Researcher: A tyrosine on an exposed strand of the bacterial chemotaxis protein CheY sits amid the site where this nanobody is modelled to bind.

The target sequence is MNPEANQPTVLLVDDDRELVEMLSGFLAGHALTIRTAGSPALAEPLLKRGGIDLVLLDYMLPGETGMQFLRRMRQQGIEAPVVMLTARGDPIDRVLGLELGADDYVAKPFDPRELLARIRAVLRRTGTQRDAAPLAAYRFGPFTLDAVARTLNLARAGQANQEPIDLTSAEFKLLMAFAQNPRQTLSREELTRAVQPGNYEPLARAVDVQIARLRKKLLAAAPEHDLIATVRGEGYVFTPPRA

The starting nanobody is QVQLQESGGGLVQAGGSLRLSCAASGNTLIILATGWYRQAPGKERELVASITDLGFINYADSVKGRFTISRDNAKNTVYLQMNSLKPEDTAVYYCAAQVIYDVEGDPRDPSTMDYWGQGTQVTVSS

In silico complex, binder last:
């Protein structure tokens, strides 16, 4: 076995064995080399040896909090990018973490695909990984919707690089629902469920506003592709061109 | 990167029931949709039922009301509950997974699927 020498290495520091096992399996399948440590004490020698491109750091660790560990790392000159994994209800941790040099925060429980997108965004900012081919994607017209990175890219004629199109989380989820149901009318109820599942969602937002924003972004990027149509009294339909 | 293993096929009398299972292993979180296809001798492989990672379900008209697709994310397993079986349901049943999806094509076309199981025989006697 000859692993890719240029794959980024991610250190996962978390004492939750089930989470570590799940994330290690998931992330390893996405062109990442994963190392794990169940505590700051176990993580520190790995970081001092070098070769770690990003740290996933749990806030609640045995002995020393993730924030205390981050402070120590920075004081020792360790500059590896850090994404903090936090529990809901830790509001002060976000501010303090950014002041201590965390690069992003992800709240538990999280969608592993969303975590991967944040990992990739941090790695892209550091120049470690760029424009990787999607592992799971929907393609329609000139667009590629990367389901794992949660990004939308436009391929323009005569350009070698794809142009990213910024989507909010709601816009991404709506486009995912449309891509999974091409040429099928989706009700406002179905579209609302795709954006905000569960019992504790915020009070109903007009999904119509979010669809209008998404449609406008797609048309601005590719005016010849009006991909979302209203079906009066029923909802919306995604109408990609047929091959 | 993804492996699919079907189970649950066999011989059953008309009007009976079977439950097929498709266990996925490997990098299963990249699966966007899982489908059951079937192929009778001399016929083309056709979609029976599919379920996306967001939970959207499609059925072939010939099985609506008789077959139910479901997913157990904890086990990485997709099930096909087949009730009120008919001799016409006799076929090899295949599980398939989609990780790259060209929305411009026919999503029911078997060519849109990236990984396939080995198939399991279902035989419905009269």

How do they meet?

Modeller: Every structure and outcome here is computed, and none is an experimental measurement. Numbering runs sequentially along each chain, without an antibody scheme. That tyrosine is the target's Y138. The binder's CDR3 pairs with its strand through backbone hydrogen bonds, CDR2 covers the target's helix around Q180, and CDR1 lies near the target's L135 and R113.

Researcher: What does the binder mutation G105A do in CDR3?

Modeller: It brings a predicted loss. The backbone of G105 hydrogen-bonds to the target's R183, whereas the alanine variant has no reliable pose. The loop may need glycine's backbone freedom here.

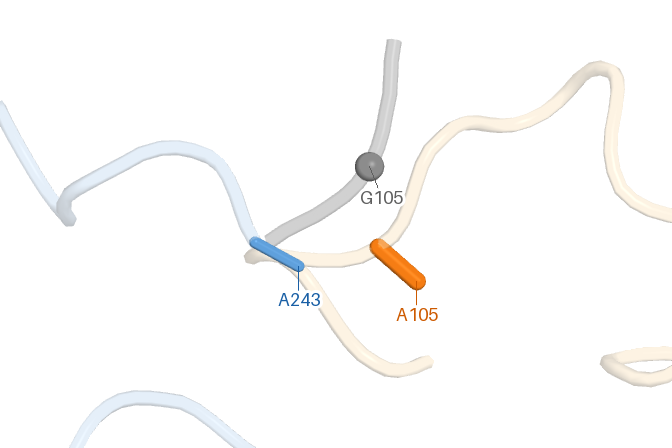
G105A near the target's A243, with the old side chain gray, the new one orange and target residues blue. Only one of the repeated predictions is pictured each time, with dashes for its possible hydrogen bonds; the discussion ignores those that don't recur across predictions.

Researcher: And L29S, in CDR1?

Modeller: That is also a predicted loss. Leucine only grazes the target's R113, and with serine the model cannot place the binder with confidence. A small polar side chain probably offers too little surface.

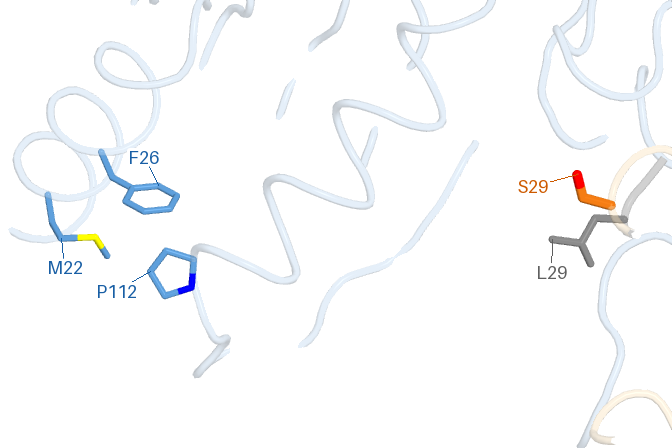
L29S with the target's M22, F26 and P112.

Researcher: How does I31G fare?

Modeller: The predicted loss is large. This CDR1 isoleucine hydrogen-bonds to the target's R113 through its backbone. Glycine could make that bond too, yet the pose becomes uncertain, so the side chain may help hold the loop in shape.

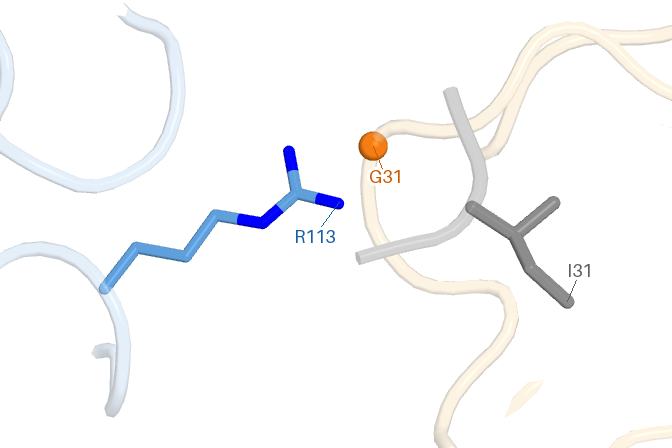
I31G, laid onto the parent's pose, beside the target's R113.

Researcher: What about V103P in CDR3?

Modeller: It gives a large predicted loss. V103 nestles among the target's Y138, R139, F140, A179, P182, F238 and P240, and its backbone bonds to R139 and R183. No dependable pose remains with proline, which lacks an amide hydrogen and restricts the backbone, likely spoiling the strand pairing.

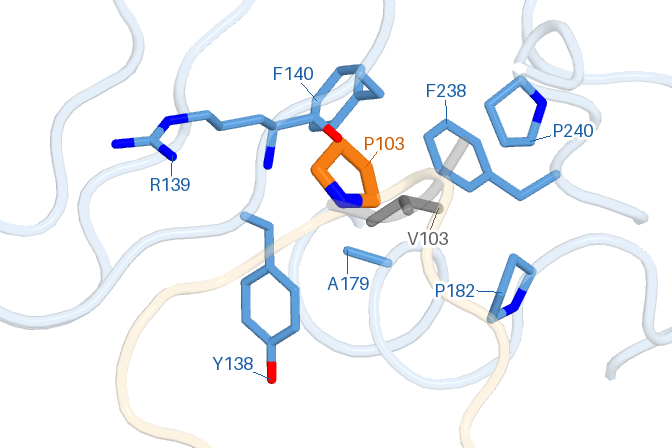
V103P, laid onto the parent's pose, among the target's Y138, R139, F140, P182 and F238.

Researcher: What happens with N27H in CDR1?

Modeller: A large predicted loss follows. N27 has no lasting contact with the target, yet histidine leaves the binder's placement unresolved. The contacts do not explain this.

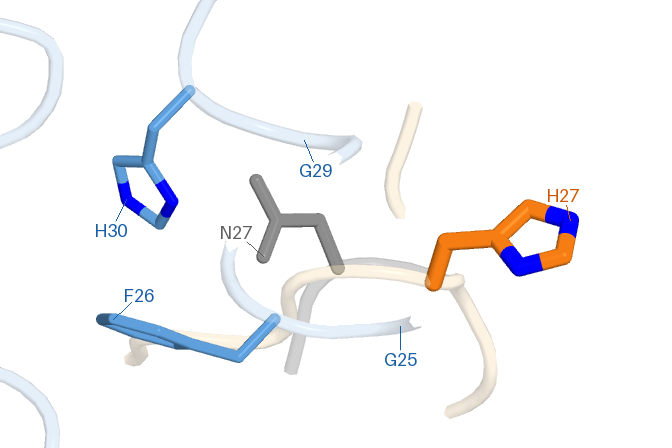
N27H, laid onto the parent's pose, near the target's G25, F26, G29 and H30.

Researcher: And the trial with L29Y?

Modeller: It yields a large predicted gain and joins the parent sequence, the best design so far. Where leucine brushes the target's R113, tyrosine rests against R113, E114, A117, L135 and V148. Taken with the serine result, this suggests the position rewards reach and a broad surface.

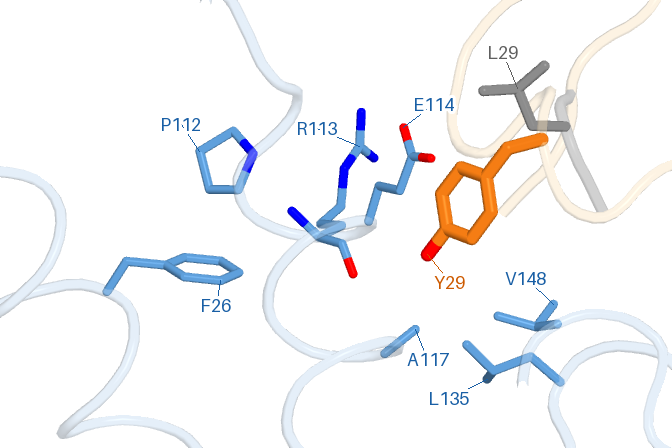
L29Y with the target's R113, E114, A117, L135 and V148.

Researcher: What does L54F do in CDR2?

Modeller: The result is a large predicted loss. Leucine lies on the target's M176, A177 and Q180, while phenylalanine meets Y138 and Q180 in a shifted pose. The binder's I100 picks up the target's R139, but its T52 and D53 lose their hydrogen bonds to Q180, and T52 its packing there. The rigid ring seems to fit poorly against this helix.

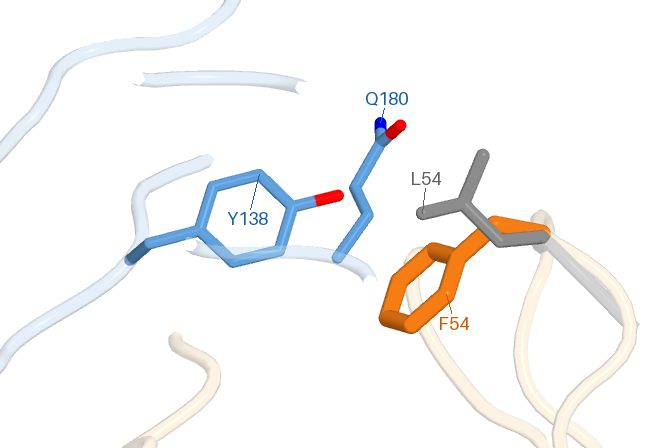
L54F, with the old binder laid onto the new pose, beside the target's Y138 and Q180.

Researcher: How about F56N, in the same loop?

Modeller: This too is a large predicted loss. F56 covers the target's A177 and N181, and the asparagine variant has no trustworthy pose. A small amide presumably cannot replace the ring's nonpolar face.

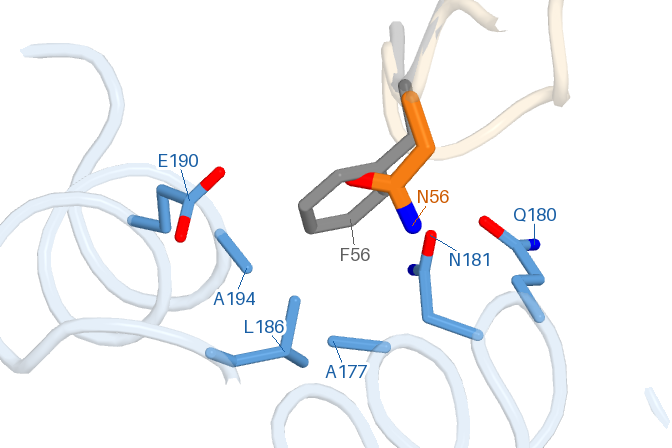
F56N, laid onto the parent's pose, near the target's A177, Q180 and N181.

Researcher: And L32I in CDR1?

Modeller: Its predicted loss is large. L32 sits against the target's A136, A137 and Y138, but isoleucine gives no well-defined complex. The two are equally large and similarly hydrophobic, so branching next to the backbone is the likely problem.

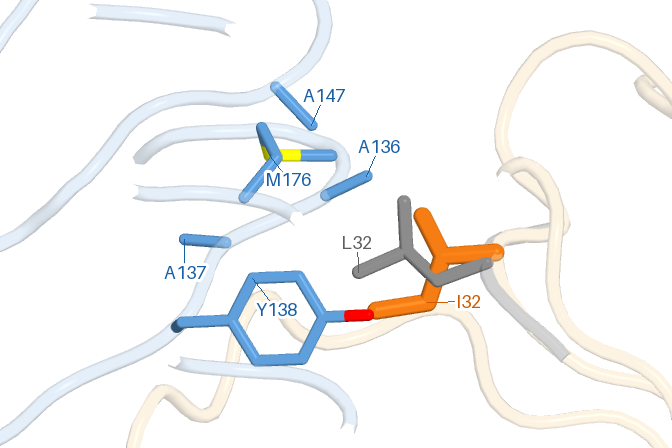
L32I, laid onto the parent's pose, with the target's A136, A137 and Y138.

Researcher: What comes of L54M?

Modeller: A predicted gain, so the parent sequence now carries L29Y/L54M. Methionine keeps leucine's contacts with the target's M176, A177 and Q180 and extends to K173 and A194. Its flexible, unbranched chain can plausibly follow a surface that phenylalanine cannot.

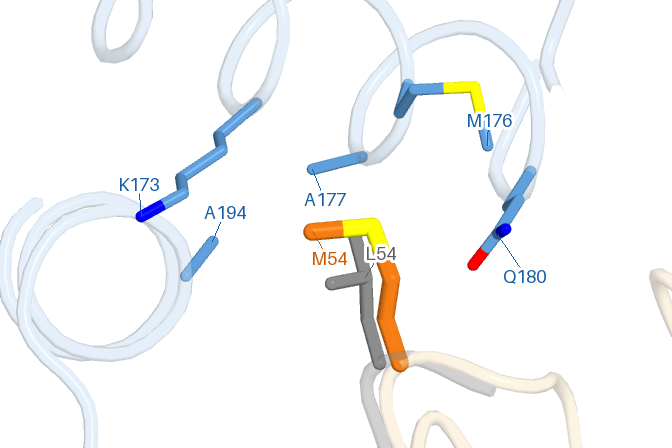
L54M with the target's K173, M176, A177, Q180 and A194.

Researcher: And next door, D53L?

Modeller: That causes a large predicted loss. D53 hydrogen-bonds to the target's Q180, and the leucine variant cannot be placed reliably. Leucine's side chain accepts no hydrogen bonds, which probably deprives CDR2 of a polar anchor.

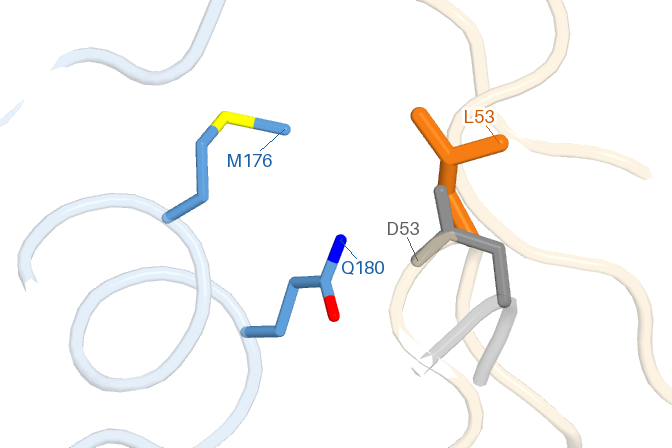
D53L beside the target's M176 and Q180.

Researcher: What about I30S in CDR1?

Modeller: It comes out as a large predicted loss. Serine touches the target's L135, just as isoleucine does. Elsewhere, the binder's V103 replaces its D102 in packing against the target's R139, and its E104 gains a backbone bond to the target's A243. These changes hardly explain the outcome, though serine may bury L135 less well.

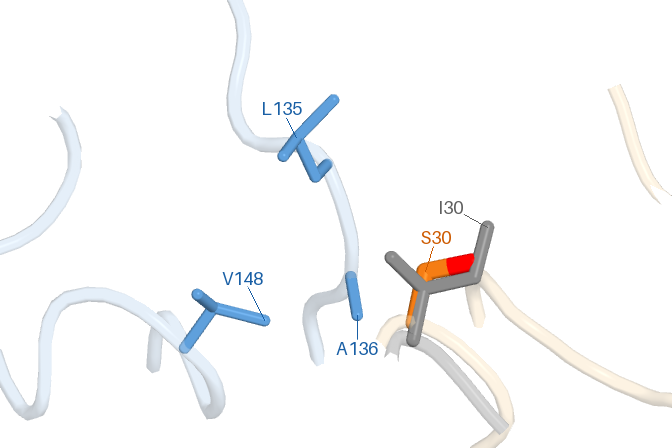
I30S with the target's L135, A136 and V148.

Researcher: How does I100Y fare in CDR3?

Modeller: It makes a predicted gain and enters the parent sequence. Isoleucine only skims the target's P134 through A137 and R139, while tyrosine settles against A137 and R139, perhaps because a flat ring suits arginine. Other binder residues adjust: Y29 trades the target's E114 and A117 for H30, L32 leaves A147, Y101 reaches P182, and E104 gains a backbone bond to A243. The benefit may therefore be partly indirect.

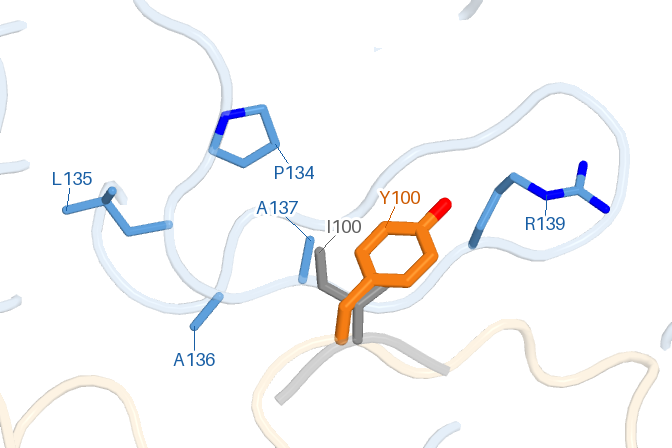
I100Y with the target's P134, L135, A136, A137 and R139.

Researcher: And P107Y, further along CDR3?

Modeller: There the outcome is a predicted loss. P107 rests on the target's P182, whereas tyrosine finds no stable partner, and the binder's V103 loses the target's F238. Proline may brace the loop.

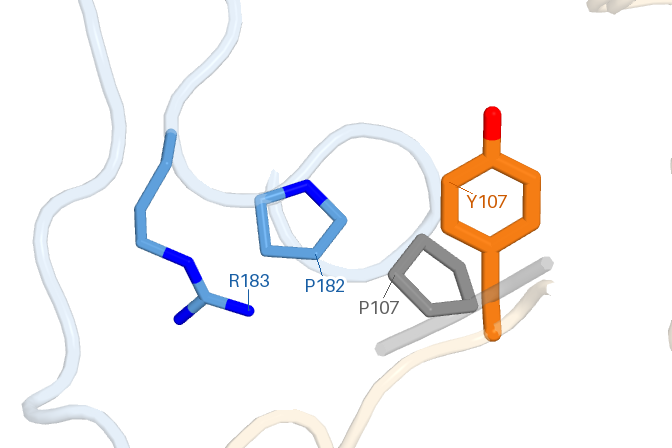
P107Y near the target's P182 and R183.

Researcher: Which design is best overall?

Modeller: The one carrying L29Y/L54M/I100Y, with a large predicted gain over the start and a confidently modelled interface.

Its sequence is QVQLQESGGGLVQAGGSLRLSCAASGNTYIILATGWYRQAPGKERELVASITDMGFINYADSVKGRFTISRDNAKNTVYLQMNSLKPEDTAVYYCAAQVYYDVEGDPRDPSTMDYWGQGTQVTVSS

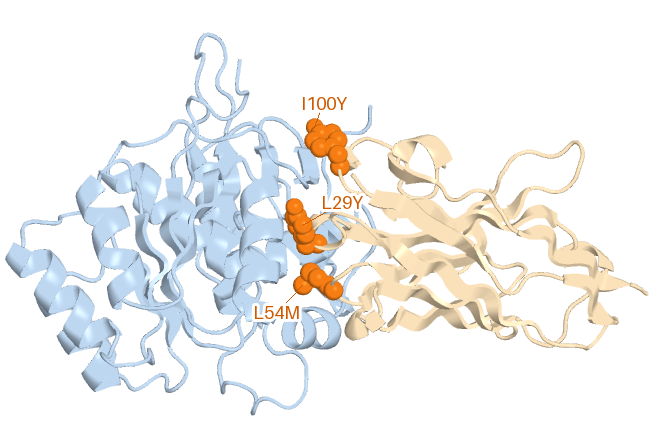
The whole final complex, with the target pale blue, the binder pale orange and side chains that differ from the start as orange spheres.

Researcher: So what does this target want from a binder?

Modeller: The predictions favor a CDR3 whose V99, Y101 and V103 pair with the backbone of the target's A137 and R139, with valine tucked beside F140 and F238. The target's R139 also takes the binder's Y100 ring and salt bridges from its D102 and E104. Glycine at binder position 105 and proline at 107 are worth keeping.

In CDR2, they favor polar T52 and D53 facing the target's Q180, flexible methionine at 54 and an aromatic ring at 56. In CDR1, they favor tyrosine at 29, isoleucines at 30 and 31, and leucine at 32. They disfavor proline at 103, a rigid ring at 54, leucine at 53, and shrinking the hydrophobic side chains of CDR1 or position 56. Even N27H and L32I, which look harmless, bring large predicted losses.